# Side-chain changes in a nanobody against an Agathobaculum Spo0A-domain protein

The target was an Agathobaculum protein containing a sporulation initiation factor Spo0A C-terminal domain, and the sequence used may be only one domain of it. Its binding site was a largely helical surface bordered by loops.

Target sequence: MDENMNKDDFMNDLYDYLWMPENEQGALYLHQNILFGRAADEEKIACATLPYLFRLGITPQMRGYEILCRAVILYLLDGIQNSTHLALLMTIAVERGTSLASVERACAAAVRYAWNEGYMSADDEGPDAITFREMPTVTQFIDCLAAAVRSKLGDEIKL

Starting nanobody (122 residues): QVQLVESGGGLVQAGGSLRLSCAASGSISDFFYIGWYRQAPGKQRELVAVIFNDGITGYADSVEGRSTISSDNAKNTVYLQLSSLKPEDTAVYYCNAAKADDPNSLDVEEYWGQGTQVTVSS

Predicted structure:
């Protein structure tokens, strides 16, 4: 990781890692929203999410990195289509051309890694800390991550 | 136990069209999603198309613009229409479906058909 990365370099790297659905019937709503200002909201959410993931040791080399970042974006921008964790993760599976099981395994591996390394310790109270008393499920982790990102962004994103 | 039976595969010339059917032994409205995967020899199984219980659909990039997934609840059948077929579409096509009692738990009951062969000749 380049520690001297400026904001513009960071945003370009972010765009390289984010995938936007094209005009598929199931993704049409998100595509339309991008055209009317939702791209800026996705960018804000991704930028707010990355510090949490990096603190947990979840980095771009892990498949779970991109999937979890995308999950937070979908979770926060439109809960109507992605109102359940199953719908959320299956939407990502469609975007990536893979199975729900593959998406879930990538997320679980990232969560298990962060847990086993002690990065989710209940004693960690830093500003970007996400902690648990026991190893969370993928759904519990996504809920906590999305809540932390929402709290950090406040009124910067449209509901 | 729900069973999924694919039909409609076969040999077709490049540029042709084919309609695959997936007949379920129970109500398809009970599934969270029903979809199609395909597997070419030596390759991993890949998603082709999916339809969710709310009617929203999704397609792989490789078939976007030349495929349509649809359902007929009265016949408990899901269809995949493929057009402008290419030799690269040659694969075994599998119907896949999932039931979920709690869509927030990720514990799904998954079902697979036996597959139907599609062969596209040049």
């Amino acid at each position: 990781m380049d520690e001297n990365m400026n904001k513009d370099d960071f945003m370009n790297d972010l765009y390289d890692y984010l995938w936007m659905p094209e005009n598929e019937q199931g993704a049409l709503y998100l595509h339309q929203n991008i055209l009317f200002g939702r791209a800026a909201d996705e960018e804000k959410i991704a930028c707010a999410t990355l510090p949490y993931l990096f603190r947990l040791g979840i980095t771009p080399q892990m498949r779970g990195y991109e999937i979890l970042c995308r999950a937070v974006i979908l979770y926060l921008l439109d809960g109507i289509q992605n109102s359940t964790h199953l719908a959320l993760l299956m939407t990502i599976a469609v975007e990536r051309g893979t199975s729900l099981a593959s998406v879930e395994r990538a997320c679980a591996a990232a969560v298990r890694y962060a847990w086993n390394e002690g990065y989710m310790s209940a004693d960690d109270e830093g500003p970007d800390a996400i902690t648990f008393r026991e190893m969370p499920t993928v759904t519990q982790f996504i809920d906590c991550l999305a809540a932390a990102v929402r709290s950090k962004l406040g009124d910067e994103i449209k509901l | 136990q729900v069973q999924l039976v694919e039909s409609g595969g076969g040999l077709v010339q490049a540029g042709g069209s084919l309609r695959l059917s997936c007949a379920a032994s129970g109500s398809i409205s009970d599934f969270f999603y029903i979809g199609w995967y395909r597997q070419a020899p030596g390759k991993q199984r890949e998603l082709v198309a999916v339809i969710f219980n709310d009617g929203i659909t999704g397609y792989a990039d490789s078939v976007e613009g030349r495929s349509t997934i649809s359902s007929d609840n009265a016949k408990n059948t899901v269809y995949l229409q493929l057009s402008s077929l290419k030799p690269e579409d040659t694969a075994v096509y599998y119907c896949n479906a999932a039931k979920a009692d709690d869509p927030n738990s990720l514990d799904v009951e998954e079902y697979w058909g036996q597959g139907t062969q599609v062969t596209v000749s040049s």

All structures and binding effects reported here were predicted, not measured. Residues are numbered sequentially along each chain, without an antibody numbering scheme.

Initially, the binder's CDR1 and CDR2 loops met around target Met90, its framework lay against target Val94, Gly97 and Ser99, and its CDR3 loop covered target Thr84, His85 and Leu86. Each trial changed the best binder so far, called the template, and was compared with it.

## 1. Y33F and I56T

For Y33F with I56T, the predicted binding verdict was neutral. In CDR1, Phe33 kept the tyrosine's contact with target Met90 and also reached Leu100. In CDR2, the smaller Thr56 lost the isoleucine's contact with target Gln81. The effects may have been small or may have cancelled, and neither change was kept.

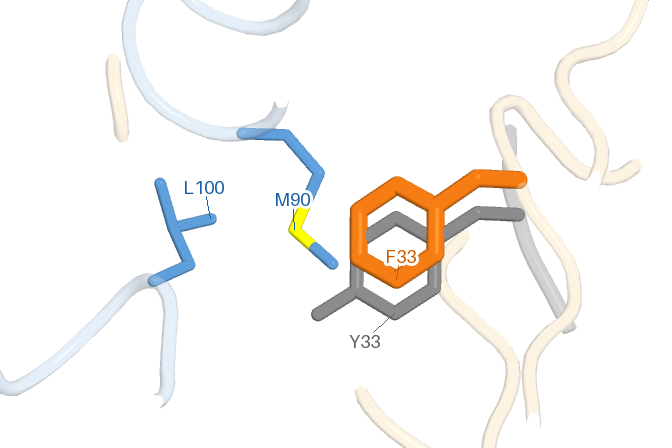
Y33F beside target Met90 and Leu100, with the old side chain gray, the new one orange and target residues blue. In every panel, a dashed line is a polar contact in that particular model; some don't hold up in repeat predictions, and the text doesn't count them.

## 2. I34V

The computed call on I34V was no appreciable difference. Neither side chain at this CDR1 position touched the target steadily, which probably explains the tolerance. Neighboring Tyr33 picked up target Leu100, but the template stayed as it was.

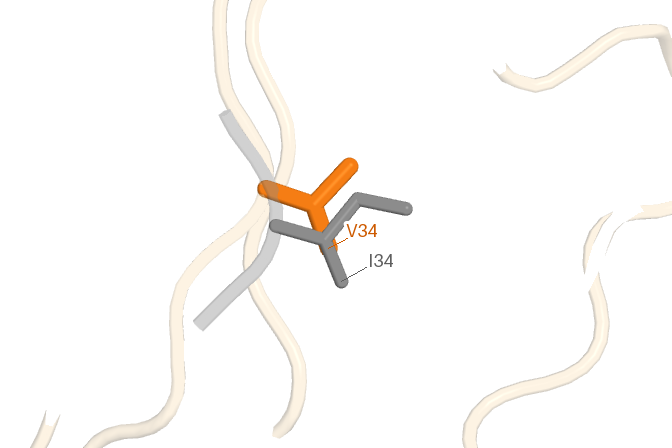
I34V, with no target residue near enough to draw.

## 3. V50D and N104T

Swapped into the template, V50D and N104T greatly impaired predicted binding, and the complex could not be modelled reliably. CDR2 Val50 had rested on target Met90 and Val94, a nonpolar patch ill suited to a charged aspartate. CDR3 Asn104 had touched target Thr84 and hydrogen-bonded to His85. Either change could have been responsible.

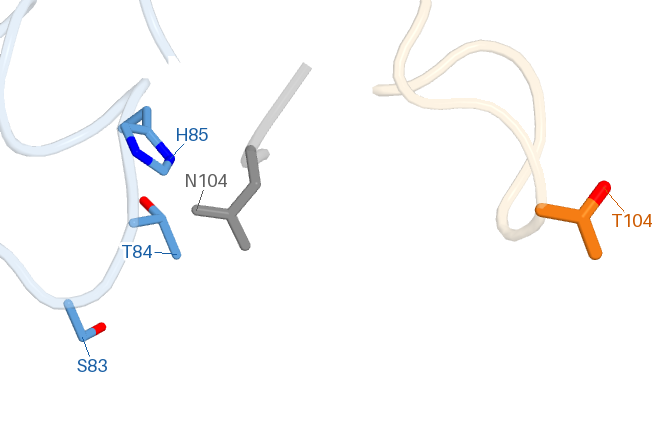
N104T laid onto the template's pose, near target Ser83, Thr84 and His85.

## 4. P103A

The P103A variant was predicted to engage the target less strongly than the template did, and its placement was uncertain. CDR3 Pro103 had lain against target Thr84 and Leu86, sharing a backbone hydrogen bond with the latter. Alanine can form the same bond, but lacks the ring that may have held the loop in position.

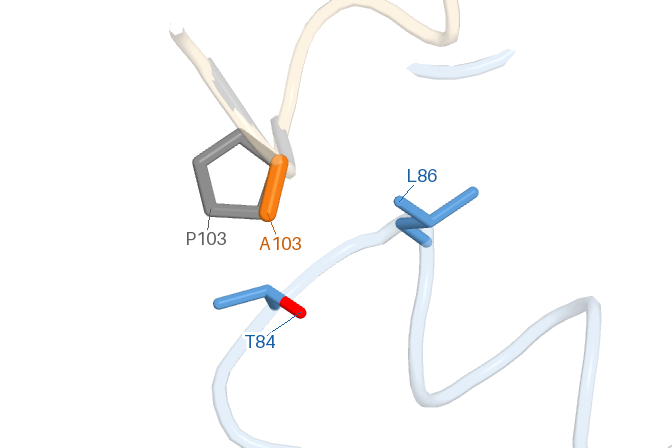
P103A superimposed on the template's pose, with target Thr84 and Leu86.

## 5. N104S

Modelled with the target, N104S appeared to be a far weaker binder, with no dependable binding geometry. Serine is polar, but it was probably too short to reproduce the asparagine's hydrogen bonds to target His85 and its backbone.

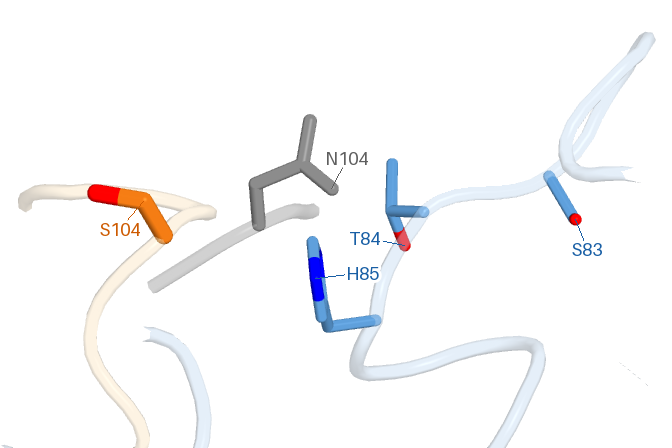
N104S with target Ser83, Thr84 and His85.

## 6. P103F

The predicted verdict on P103F was unfavorable. Phenylalanine offered more nonpolar surface for target Thr84 and Leu86, yet the variant found no convincing position. With both a smaller and a larger replacement faring worse, proline's backbone constraint seemed more important than its size.

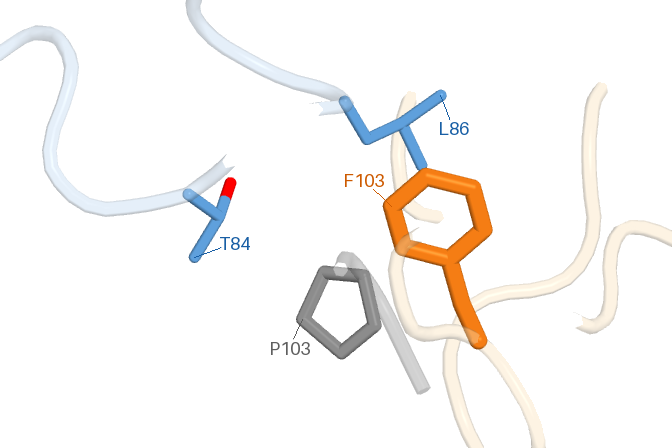
P103F placed on the template's pose, beside target Thr84 and Leu86.

## 7. Y59W and P103I

Y59W with P103I drew a computed call of much worse. CDR2 Tyr59 had only grazed target Val94, whereas Pro103 had bonded to the target's backbone. The new contacts could not be established. Losing proline was a plausible cause, although the tryptophan may have contributed.

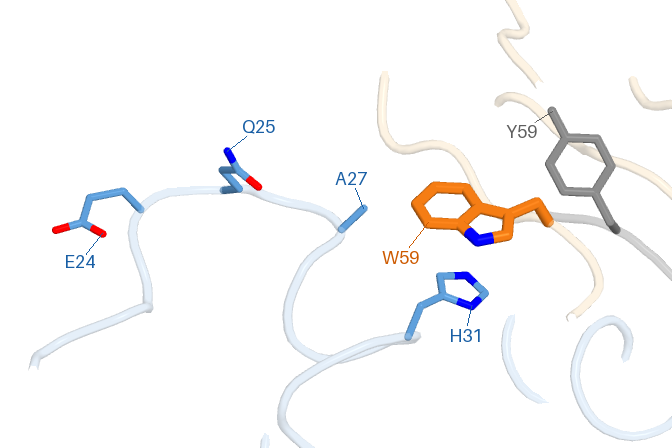
Y59W with target Glu24, Gln25, Ala27 and His31.

## 8. N104R and L106F

Introducing N104R and L106F sharply reduced predicted binding and left the binder's orientation unresolved. CDR3 Leu106 had nestled among target His85, Leu86, Leu89, Glu104, Val138 and Thr139. Phenylalanine may have crowded that pocket, and arginine may have disrupted the bonds from binder Asn104 to target His85. The two effects could not be separated.

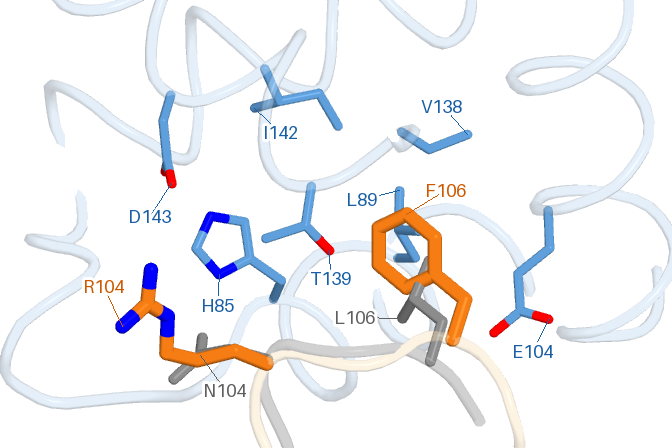
L106F and N104R with target residues including His85, Leu89, Glu104 and Thr139.

## 9. Y59R and P103M

The variant carrying Y59R and P103M was expected to bind far less strongly than the template, and gave no trustworthy complex. Arginine put a charge near target Val94, while flexible methionine replaced the rigid ring beside target Thr84 and Leu86. The result was consistent with a need for proline, without isolating it.

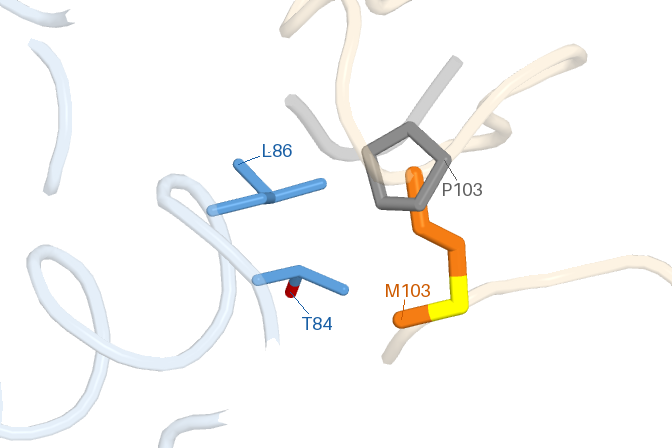
P103M overlaid on the template's pose, next to target Thr84 and Leu86.

## 10. Y33F and G58K

With Y33F and G58K, the modelled nanobody appeared to be a stronger binder. Phe33 touched target Leu86 as well as Met90. CDR2 Gly58 had merely brushed target Val94, but Lys58 lay against both Thr91 and Val94, presumably through its hydrocarbon stem. Binder Leu47 also gained target Met90 and Ala93, and binder Phe52 gained Ala87.

The neutral first trial, which included Y33F, pointed toward the lysine, but neither change was tested alone. Both entered the template.

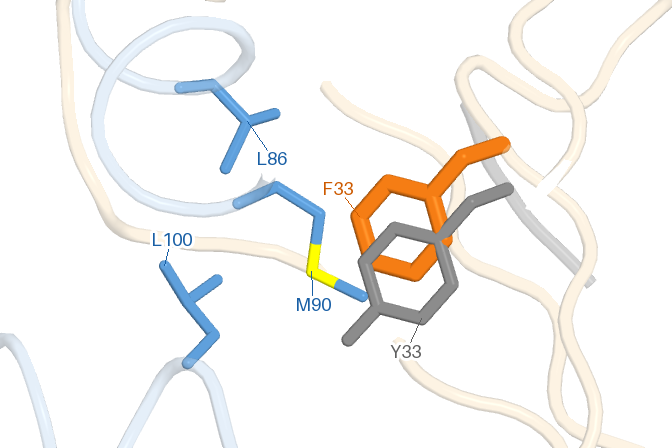
Y33F among target Leu86, Met90 and Leu100.

## 11. F33W

For F33W, the predicted verdict was favorable. Trp33 stayed on target Met90 but lost Leu86, and framework Leu47 gained a backbone hydrogen bond with target Gly97. Binder Tyr37 and Val50 lost contact with target Ser99 and Met90, respectively. The broader ring may have covered the methionine better, though these mixed shifts did not clearly explain the gain. Trp33 was carried forward.

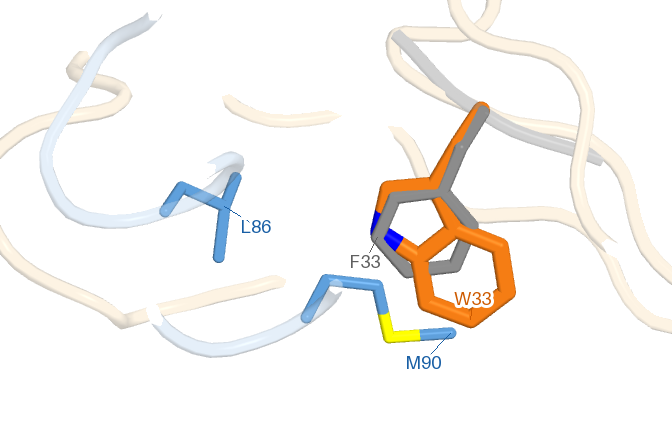
F33W beside target Leu86 and Met90.

## 12. W33V

The computed call on W33V was far worse, with no reliable placement on the target. Tyrosine, phenylalanine and tryptophan had all reached target Met90. Valine, although nonpolar, probably lacked the reach and flat face with which aromatic rings pack against methionine.

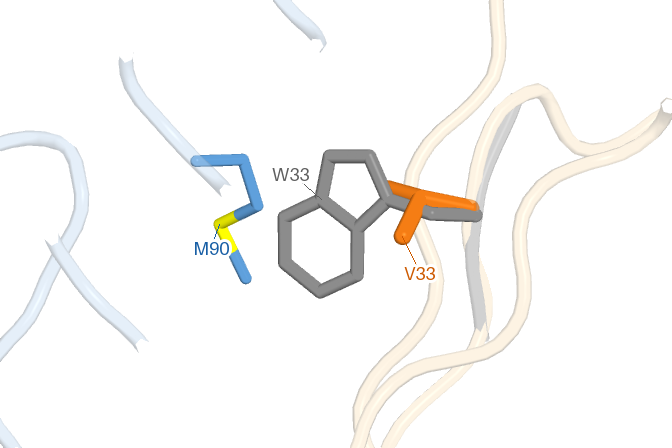
W33V laid onto the template's pose, near target Met90.

## 13. P103I

Swapped in alone, P103I severely impaired predicted binding. Ile103 still touched target Thr84 but lost the backbone hydrogen bond with Leu86, and binder Asn104 lost its hydrogen bonds to target His85. This spread to a neighbor supported the inference that proline organized the loop.

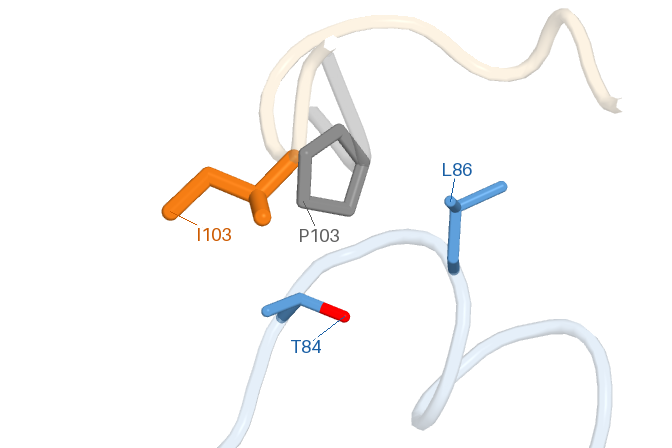
P103I with target Thr84 and Leu86.

## 14. F32W and L106G

The F32W and L106G variant was predicted to engage the target much less strongly, and its binding mode was unclear. CDR1 Phe32 had contacted target Thr84, Leu86 and Ala87, where tryptophan may have been too bulky. Glycine removed the side chain that filled the pocket beside target Leu89 and Thr139. Neither change could be blamed individually.

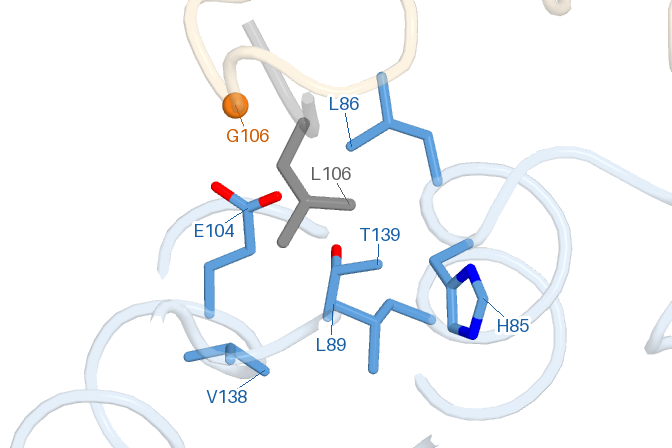
L106G with target His85, Leu86, Leu89, Glu104, Val138 and Thr139.

## 15. P103R

In the modelled complex, P103R appeared to be a much weaker binder. Arg103 made no lasting contact, forfeiting proline's interactions with target Thr84 and Leu86, and binder Asn104 lost its bond to the target's His85 backbone. A disturbed loop shape was again a likely explanation.

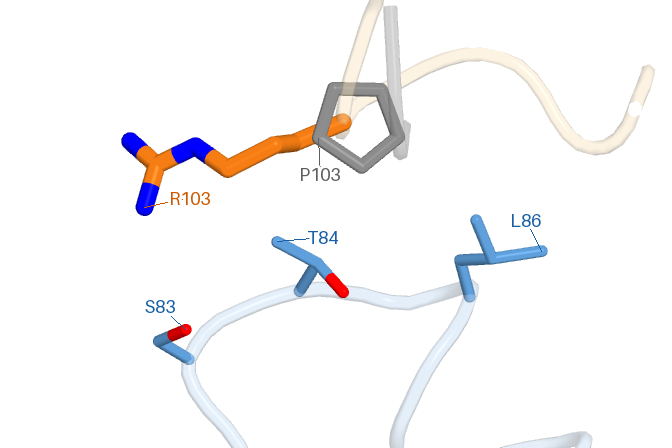
P103R near target Ser83, Thr84 and Leu86.

## 16. F52R

The predicted verdict on F52R was strongly unfavorable. CDR2 Phe52 had covered target Ala87 and Met90. Arg52 instead hydrogen-bonded to the backbone of target Gln81, and binder Leu47 also lost Met90. The new polar bond apparently could not replace the nonpolar packing.

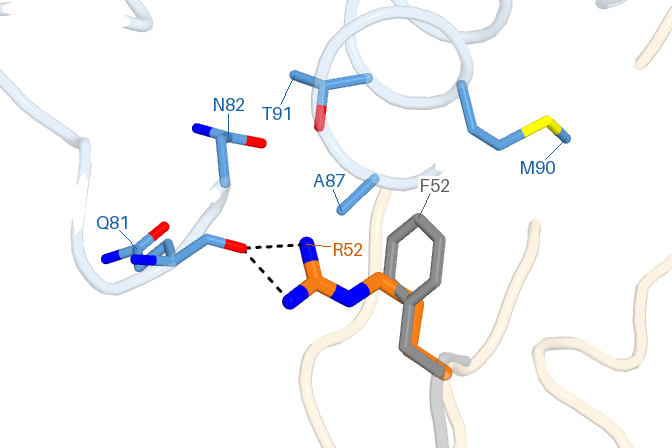
F52R with target Gln81, Asn82, Ala87, Met90 and Thr91.

## 17. V108R

The computed call on V108R was better. In CDR3, Arg108 retained valine's contacts with target Leu86 and Leu100 and added a salt bridge to target Glu104. Arginine probably suited this position because its stem preserved the packing while its tip reached an opposite charge.

Framework Tyr37 regained target Ser99 and hydrogen-bonded to the Leu100 backbone, while Leu47 moved its backbone bond from target Gly97 to Thr98. Binder Asn104 lost its bond to the target's His85 backbone. The change was kept.

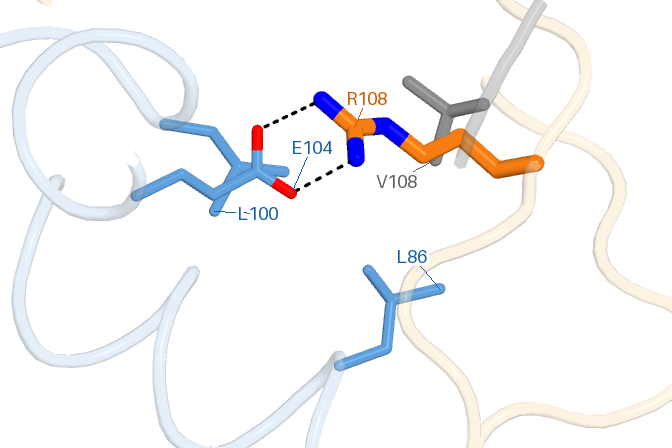
V108R with target Leu86, Leu100 and Glu104.

## Final design and target preferences

The best design carried Y33W, G58K and V108R. It was predicted to bind far better than the starting nanobody, and its interface was modelled with confidence.

Final sequence: QVQLVESGGGLVQAGGSLRLSCAASGSISDFFWIGWYRQAPGKQRELVAVIFNDGITKYADSVEGRSTISSDNAKNTVYLQLSSLKPEDTAVYYCNAAKADDPNSLDREEYWGQGTQVTVSS

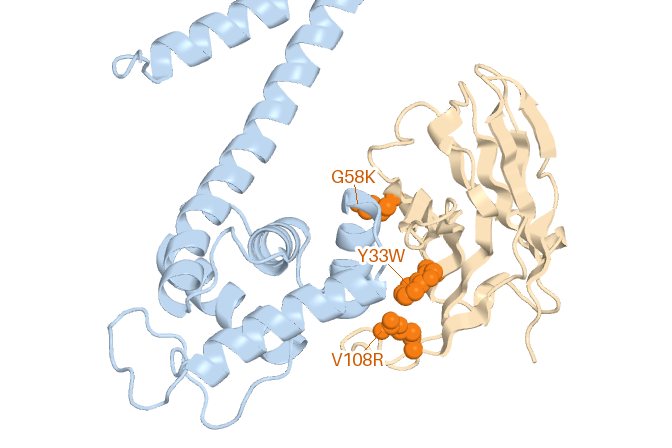
The final complex, with the target pale blue, the binder pale orange and side chains that differ from the start as orange spheres.

The predictions favored nonpolar coverage of target Leu86, Ala87, Met90 and Val94. On the binder, this meant an aromatic ring at position 33, preferably tryptophan, and phenylalanine at 52, supported by Phe32, Leu47 and Val50. In CDR3, they favored Pro103 and Asn104 against the target's Thr84–Leu86 segment. Binder Leu106 filled the adjacent pocket, although it was never changed alone.

Long, positively charged side chains were favored where they also packed: binder Arg108, paired with target Glu104, and, less certainly, Lys58 against target Thr91 and Val94. The predictions argued against replacing Pro103, shortening Asn104, shrinking position 33 to valine, or trading the ring at 52 for a charge.